Changes to a minibinder against a CVNH domain-containing protein

The target is a CVNH domain-containing protein from Rhizobiaceae.

Target sequence: MRSLALFAACGCVSGVSIAAPTFLDGAYGNAEGCIYAKTGESSGADAFFLLNDEGITTATAYCQFEGTAAKTASGFSIRTRCDAEGEVGPKETVALDRSAMGYTIRFNDGTTWGPLSQCRR

Starting binder sequence: VADDAPLTPEEWSTFRRIKMQFLQTLARDPGKRYSLAEAEEILRDVIRENRGLLGSEASAERIVERLERFVRRRMARR

Folding the sequences together gives this model.
Amino acid sequence: MRSLALFAACGCVSGVSIAAPTFLDGAYGNAEGCIYAKTGESSGADAFFLLNDEGITTATAYCQFEGTAAKTASGFSIRTRCDAEGEVGPKETVALDRSAMGYTIRFNDGTTWGPLSQCRR
Amino acid sequence: VADDAPLTPEEWSTFRRIKMQFLQTLARDPGKRYSLAEAEEILRDVIRENRGLLGSEASAERIVERLERFVRRRMARR
């Protein structure tokens, strides 16, 4: 429990985040994904992708990141679990491979999404 | 009635791969409106291209049923 009233009253949700440390330098997506990141509104496109520190959002699925991203030679590796409109997948490790084009998301089964460019602003 | 239990990890992998290939095929012609019949034909083609990933007949039936359900829901919202 906080001992100071200011901690209880203000947005001191903590100056220290331990639940979802940032490891990306912003959001990444295709054109539709970056529009969604900016406006909060989906265009309804079938090829919608958004990657950020919390997870991967597509038109039909959300893959929530769990735990801490591990630095790799090509980028990052992180645990995730995808929910595709009620079809819940297993926990798995996903690779986020950096290139000049941005990030490519690579699942263990060989599925790749991307490359995703850094979203402006 | 088909089993409503979650897909196994292997079945999930196949479902995700086929679903994404289907969506990427639709996205190659942005703005085109697909009828349900056209979408189902595309789904069958993608399933055929990935038939080696379907596993047993029972797993294949579950995967295909979930993919067909997904396509019906997706086309109804368009």

All structures here are computed, and each effect on binding is a judgment drawn from how a structure prediction model rates the interface, with nothing measured.

Trial 1 makes the change P9D in the binder's first helix, and the result is expected to be a weaker binder than the starting design. P9 rests against the target's P90, a nonpolar contact between rings. With aspartate there, the model cannot place the binder with confidence. A charged group may be a poor partner for P90 in this design, but there is no reliable new contact to confirm that.

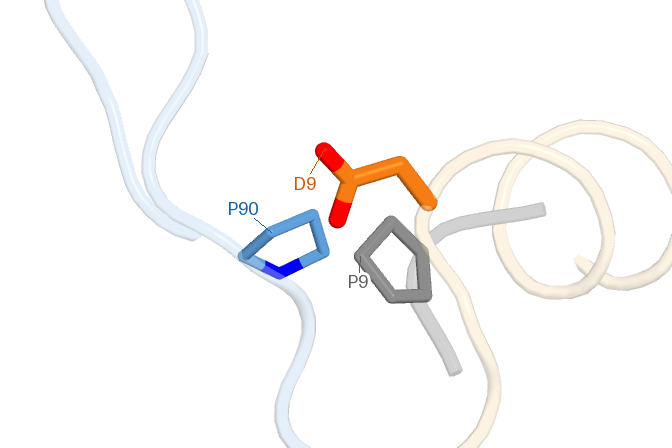
P9D beside target P90, with the old side chain in gray, the new one in orange and the target's residue in blue. Dashes in these pictures mark polar contacts in a single prediction; the discussion ignores those that don't recur across predictions.

Trial 2, R16Y, is expected to give a much weaker binder. R16, also in the first helix, forms salt bridges with the target's E92 and D109 and lies against its F107 and W113. Arginine suits this mixed patch because it has a long stem and a flat, positively charged tip. Tyrosine could meet the aromatic rings but has no charge to offer the acids, which may be why the variant finds no dependable binding position.

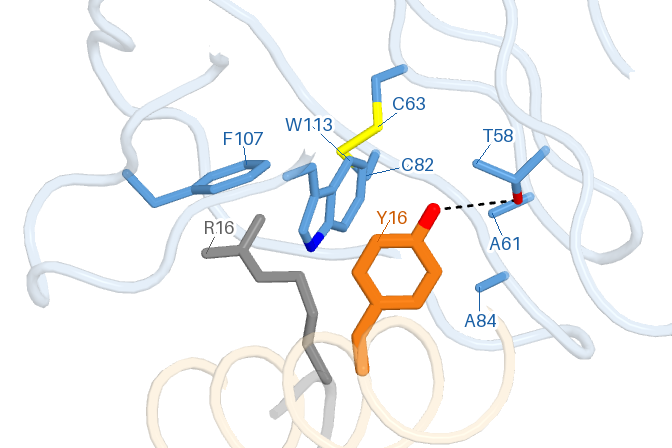
R16Y among target residues including A61, C82, A84, F107 and W113.

In trial 3 the change is R66Q, in the third helix, and a weaker binder is expected. R66 leans on the target's E87 and pairs with its charge. Glutamine is shorter and neutral, so the missing salt bridge is a plausible cause, although the variant's placement is too uncertain to read contacts from. The starting sequence remains the working design.

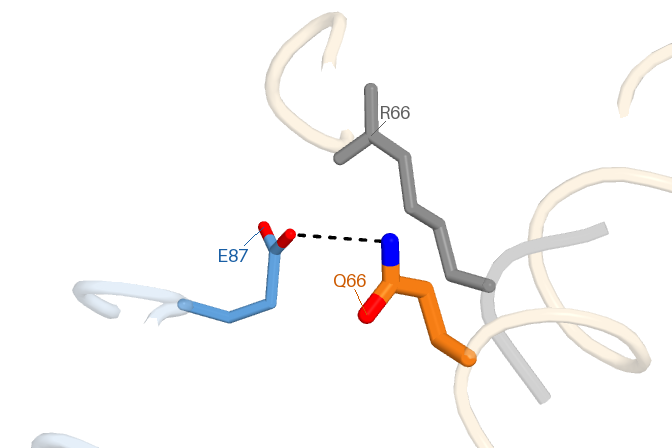
R66Q next to target E87.

Trial 4 introduces Q24M in the first helix, and this variant is expected to be a much stronger binder. Q24 has no consistent contact with the target, whereas M24 reaches the target's A47 and F49. The binder's A27 also comes to rest on A47. A flexible, nonpolar side chain probably covers this hydrophobic patch better than a polar amide can. Q24M enters the working design.

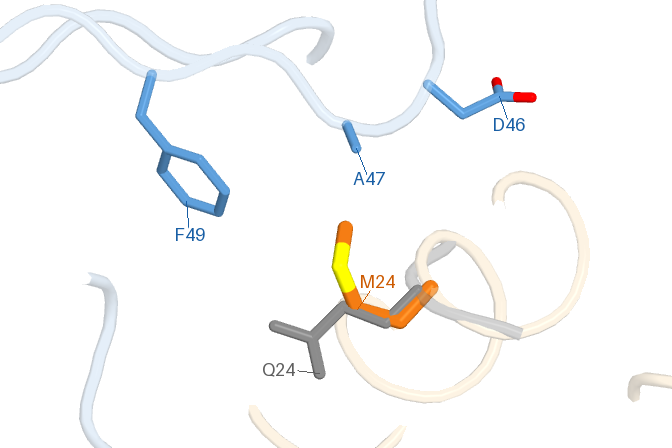
Q24M with target D46, A47 and F49.

Trial 5 tries M20Q, one helical turn away, and is expected to yield a weaker binder than the working design. M20 lies against the target's F49 and W113, and glutamine trades that packing for a hydrogen bond to W113. Elsewhere, binder R17 loses a salt bridge to target D109, and binder A27 leaves target A47. In this setting the new bond apparently does not repay those losses, and methionine stays.

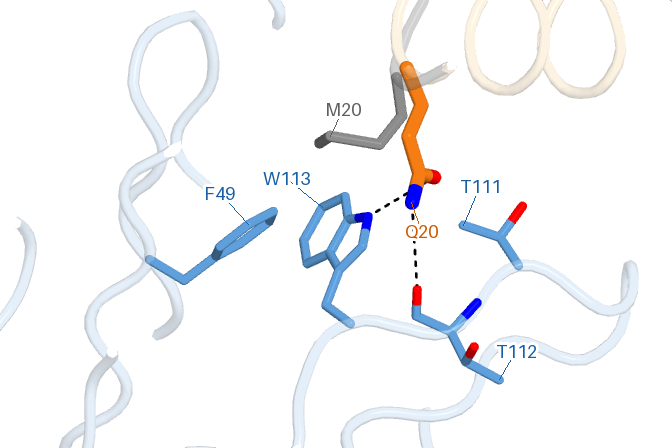
M20Q with target F49, T111, T112 and W113.

With K19Y, trial 6 is expected to produce a stronger binder. K19, in the first helix, forms a hydrogen bond with the target's T60, while Y19 sets its ring against the target's A84. The third helix gains too: F70 now touches target A84 and E85, and R73 donates a hydrogen bond to the E85 backbone. Binder W12 gives up its contact with A84, and binder R17 its salt bridge to target D109. The benefit may come from both the aromatic packing and the closer engagement of the third helix. K19Y is carried forward with Q24M.

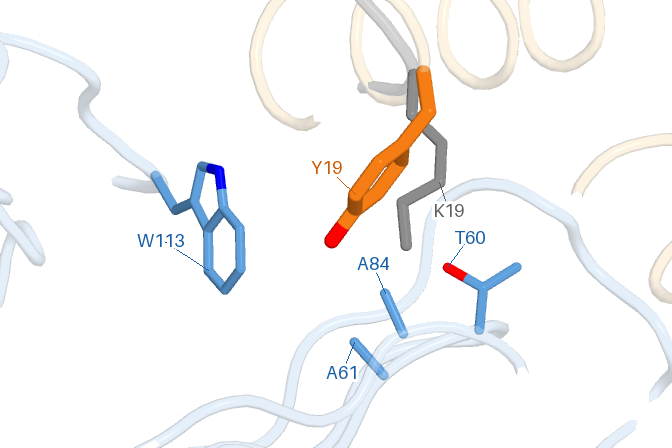
K19Y with target T60, A61, A84 and W113.

Trial 7 makes F70W, which is expected to be a much weaker binder. F70 sits against the target's T60, A84 and E85. Tryptophan keeps T60 and E85 but loses A84, and packing also disappears between binder P9 and target P90, binder M24 and target A47, and binder R73 and target E85. Such widely spread losses suggest that the larger ring disturbs how the whole binder sits.

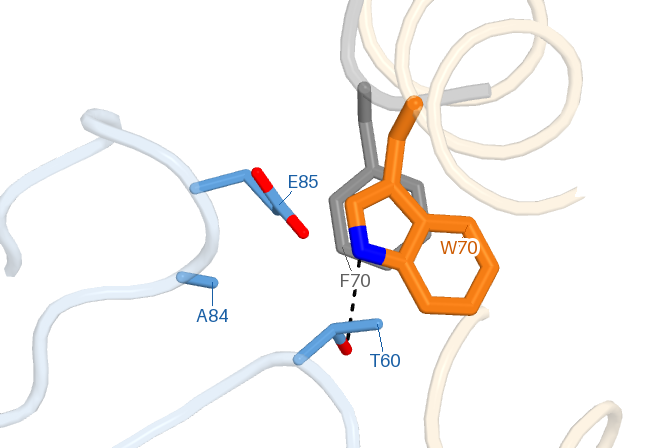
F70W against target T60, A84 and E85.

The change in trial 8 is R69H, and the expectation is a weaker binder. From the third helix, R69 forms a salt bridge with the target's E87, while histidine makes no lasting contact. Being shorter and mostly uncharged at neutral pH, it probably lacks both the reach and the charge to pair with this glutamate. R69 is retained.

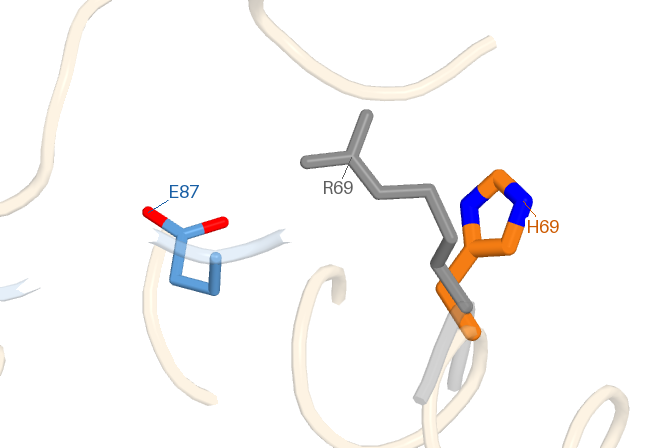
R69H near target E87.

Trial 9 returns to M20Q, now in a working design that contains Y19, and the variant is expected to be a stronger binder. Where M20 packs against the target's F49 and W113, Q20 only grazes them, and binder R16 loses its contact with W113. These contacts do not explain the gain. The only sequence difference from the variant in trial 5 is K19Y, so the preference at position 20 appears to depend on its neighbour. M20Q joins K19Y and Q24M in the working design.

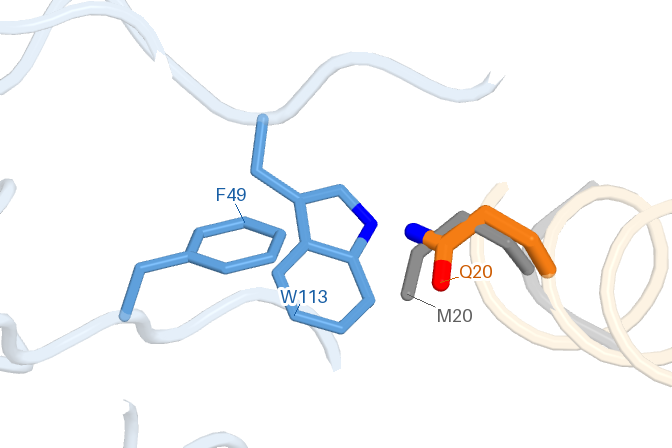
M20Q beside target F49 and W113.

Trial 10, W12F in the first helix, is expected to make a much weaker binder. W12 lies across the target's C82 and the loop formed by E87, V88, G89 and P90. Phenylalanine touches all of these, and A84 too, but other binder residues rearrange. R16 regains target W113 and loses its salt bridge to target D109. Y19 leaves target A84 to pack on target T60 and form a hydrogen bond with target E85, while L23 loses T60. The smaller ring may fill the site less fully and shift the helix, so touching the same residues need not mean fitting as well.

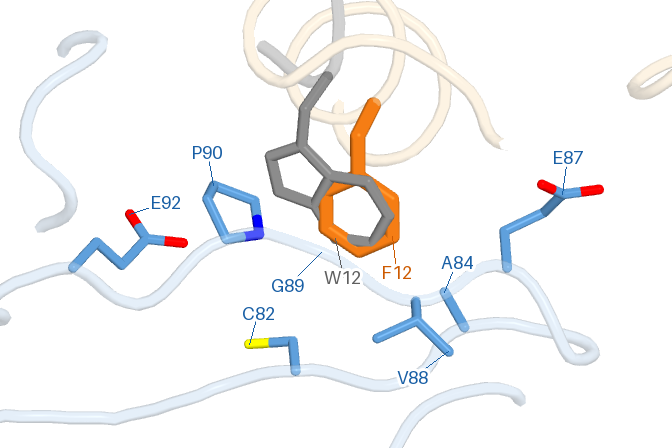
W12F with target C82, A84, E92 and the loop from E87 to P90.

A much weaker binder is also expected from F70L in trial 11. Leucine touches the same target residues as phenylalanine: T60, A84 and E85. Around it, binder Y19 moves from A84 to T60, binder F15 picks up A84, and binder Q20 settles against target W113. The contacts alone do not account for so large an effect. Taken with F70W, the result suggests that this site favors the particular size and flat shape of phenylalanine, which is kept.

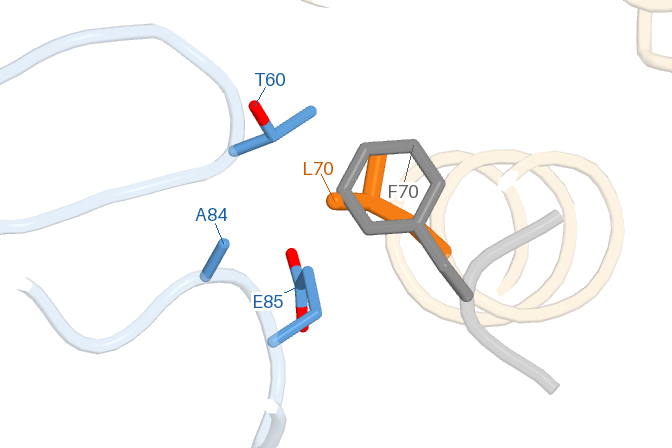
F70L against target T60, A84 and E85.

Trial 12 makes W12R, and the variant is expected to be a much weaker binder. Tryptophan's packing on target C82 and the E87 to P90 loop gives way to a complex that the model cannot settle with confidence. Although acidic residues lie nearby, the surface under W12 is largely nonpolar. Both substitutions at this position point to a need for a broad ring, which neither arginine nor the smaller phenylalanine supplies.

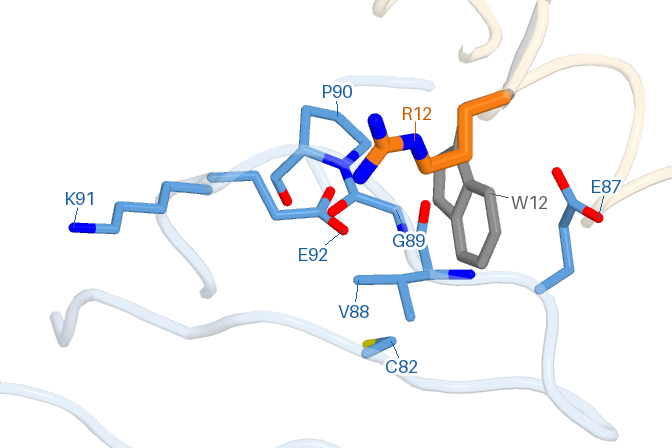
W12R, laid onto the working design's pose, with target C82 and the stretch from E87 to E92.

In trial 13, R73K is expected to leave binding about the same. Both side chains, projecting from the third helix, lie against the target's E85 and form a hydrogen bond with its backbone. Either long, basic residue seems able to fill the role, and the working design keeps R73.

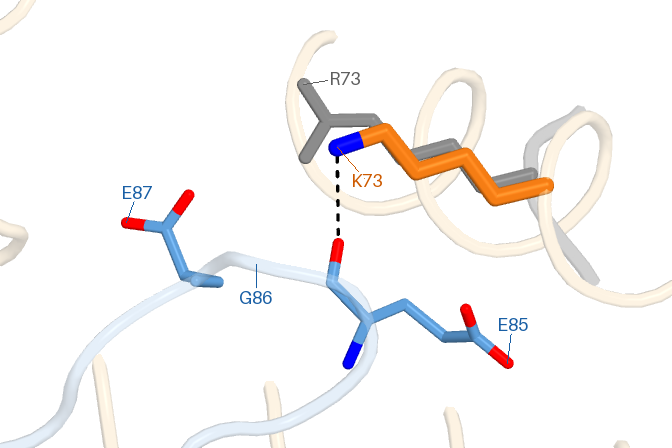
R73K with target E85, G86 and E87.

Trial 14 repeats P9D on the current working design, and this time a comparable binder is expected. D9 rests on the target's P90 as proline does. The contrast with trial 1 may mean that the changes adopted since then make the interface less dependent on this position. With no clear gain, P9 stays.

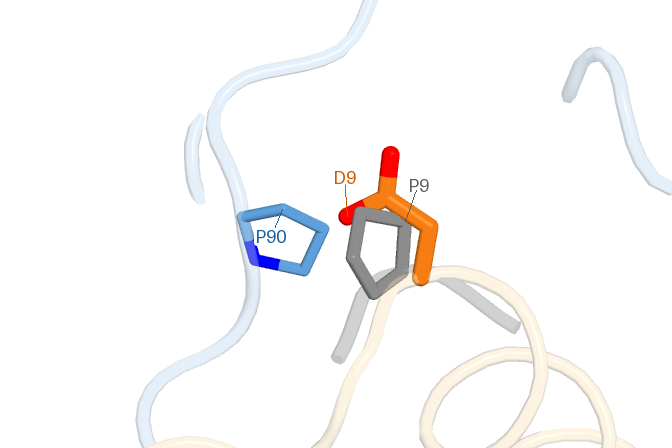
P9D next to target P90.

Trial 15 tests R66K, which is expected to be neither a stronger nor a weaker binder to any clear degree. Lysine preserves both the packing and the salt bridge with the target's E87. Set beside R66Q, this suggests that positive charge matters more than the exact side chain, although the two trials start from different designs. The change is not adopted.

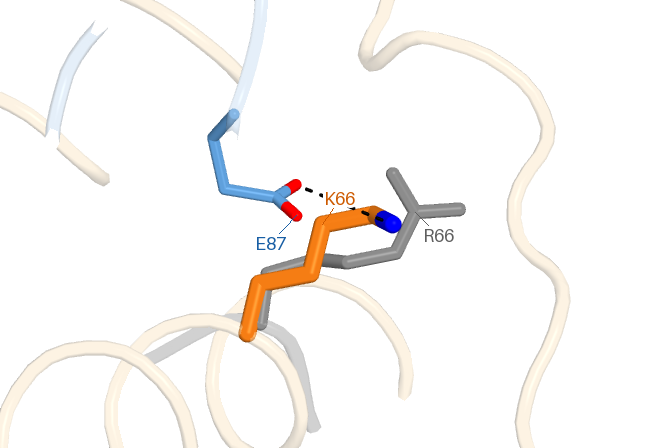
R66K next to target E87.

Trial 16 makes A5S, in the loop before the first helix, and binding is expected to be essentially unchanged. Neither alanine nor serine holds a contact with the target, which probably explains the indifference. A5 remains.

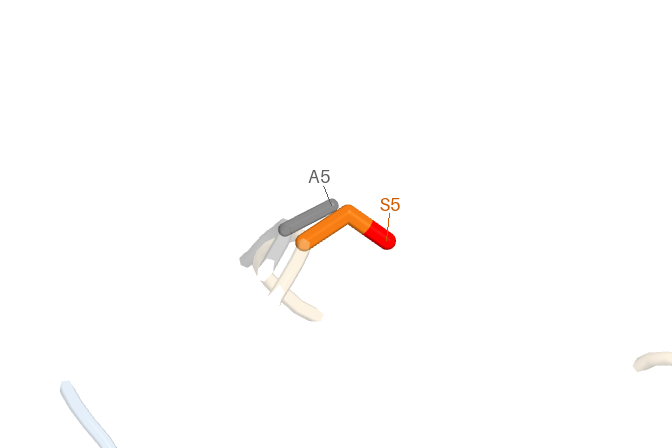
A5S, with no target residue close enough to be drawn.

The best design overall is the one from trial 9, K19Y/M20Q/Q24M. It is expected to be a much stronger binder than the starting design, and its interface is predicted with confidence.

Final binder sequence: VADDAPLTPEEWSTFRRIYQQFLMTLARDPGKRYSLAEAEEILRDVIRENRGLLGSEASAERIVERLERFVRRRMARR

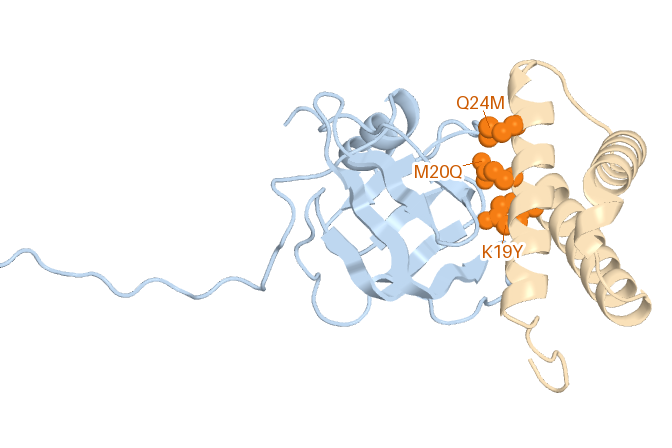
The whole final complex, with the target in pale blue, the binder in pale orange and the side chains changed by K19Y/M20Q/Q24M as orange spheres.

The predictions favor a binder that brings closely fitted aromatic side chains to the target's surface from C82 to P90. That means tryptophan at binder position 12, tyrosine at 19 against target A84, and phenylalanine at 70 against target T60, A84 and E85. Methionine is favored over glutamine at 24, although the contacts it first makes with target A47 and F49 are not steady features of the final complex. Glutamine at 20 is favored only once Y19 is present, so those positions are best judged together.

Around the aromatic residues, the predictions favor long, positive side chains facing the target's acids: binder R16 for target E92 and D109, and binder R66 and R69 for target E87. Lysine serves about as well as arginine at 66, and at 73 beside target E85. Binder R74 and R78 pair with target D46, and binder R77 with E85, though no trial tests them. The final design tolerates serine at 5 and aspartate at 9. The changes to avoid are removing the positive charge at 16, 66 or 69, putting a smaller ring or a charged side chain at 12, and replacing F70 with a bulkier ring or a branched aliphatic side chain.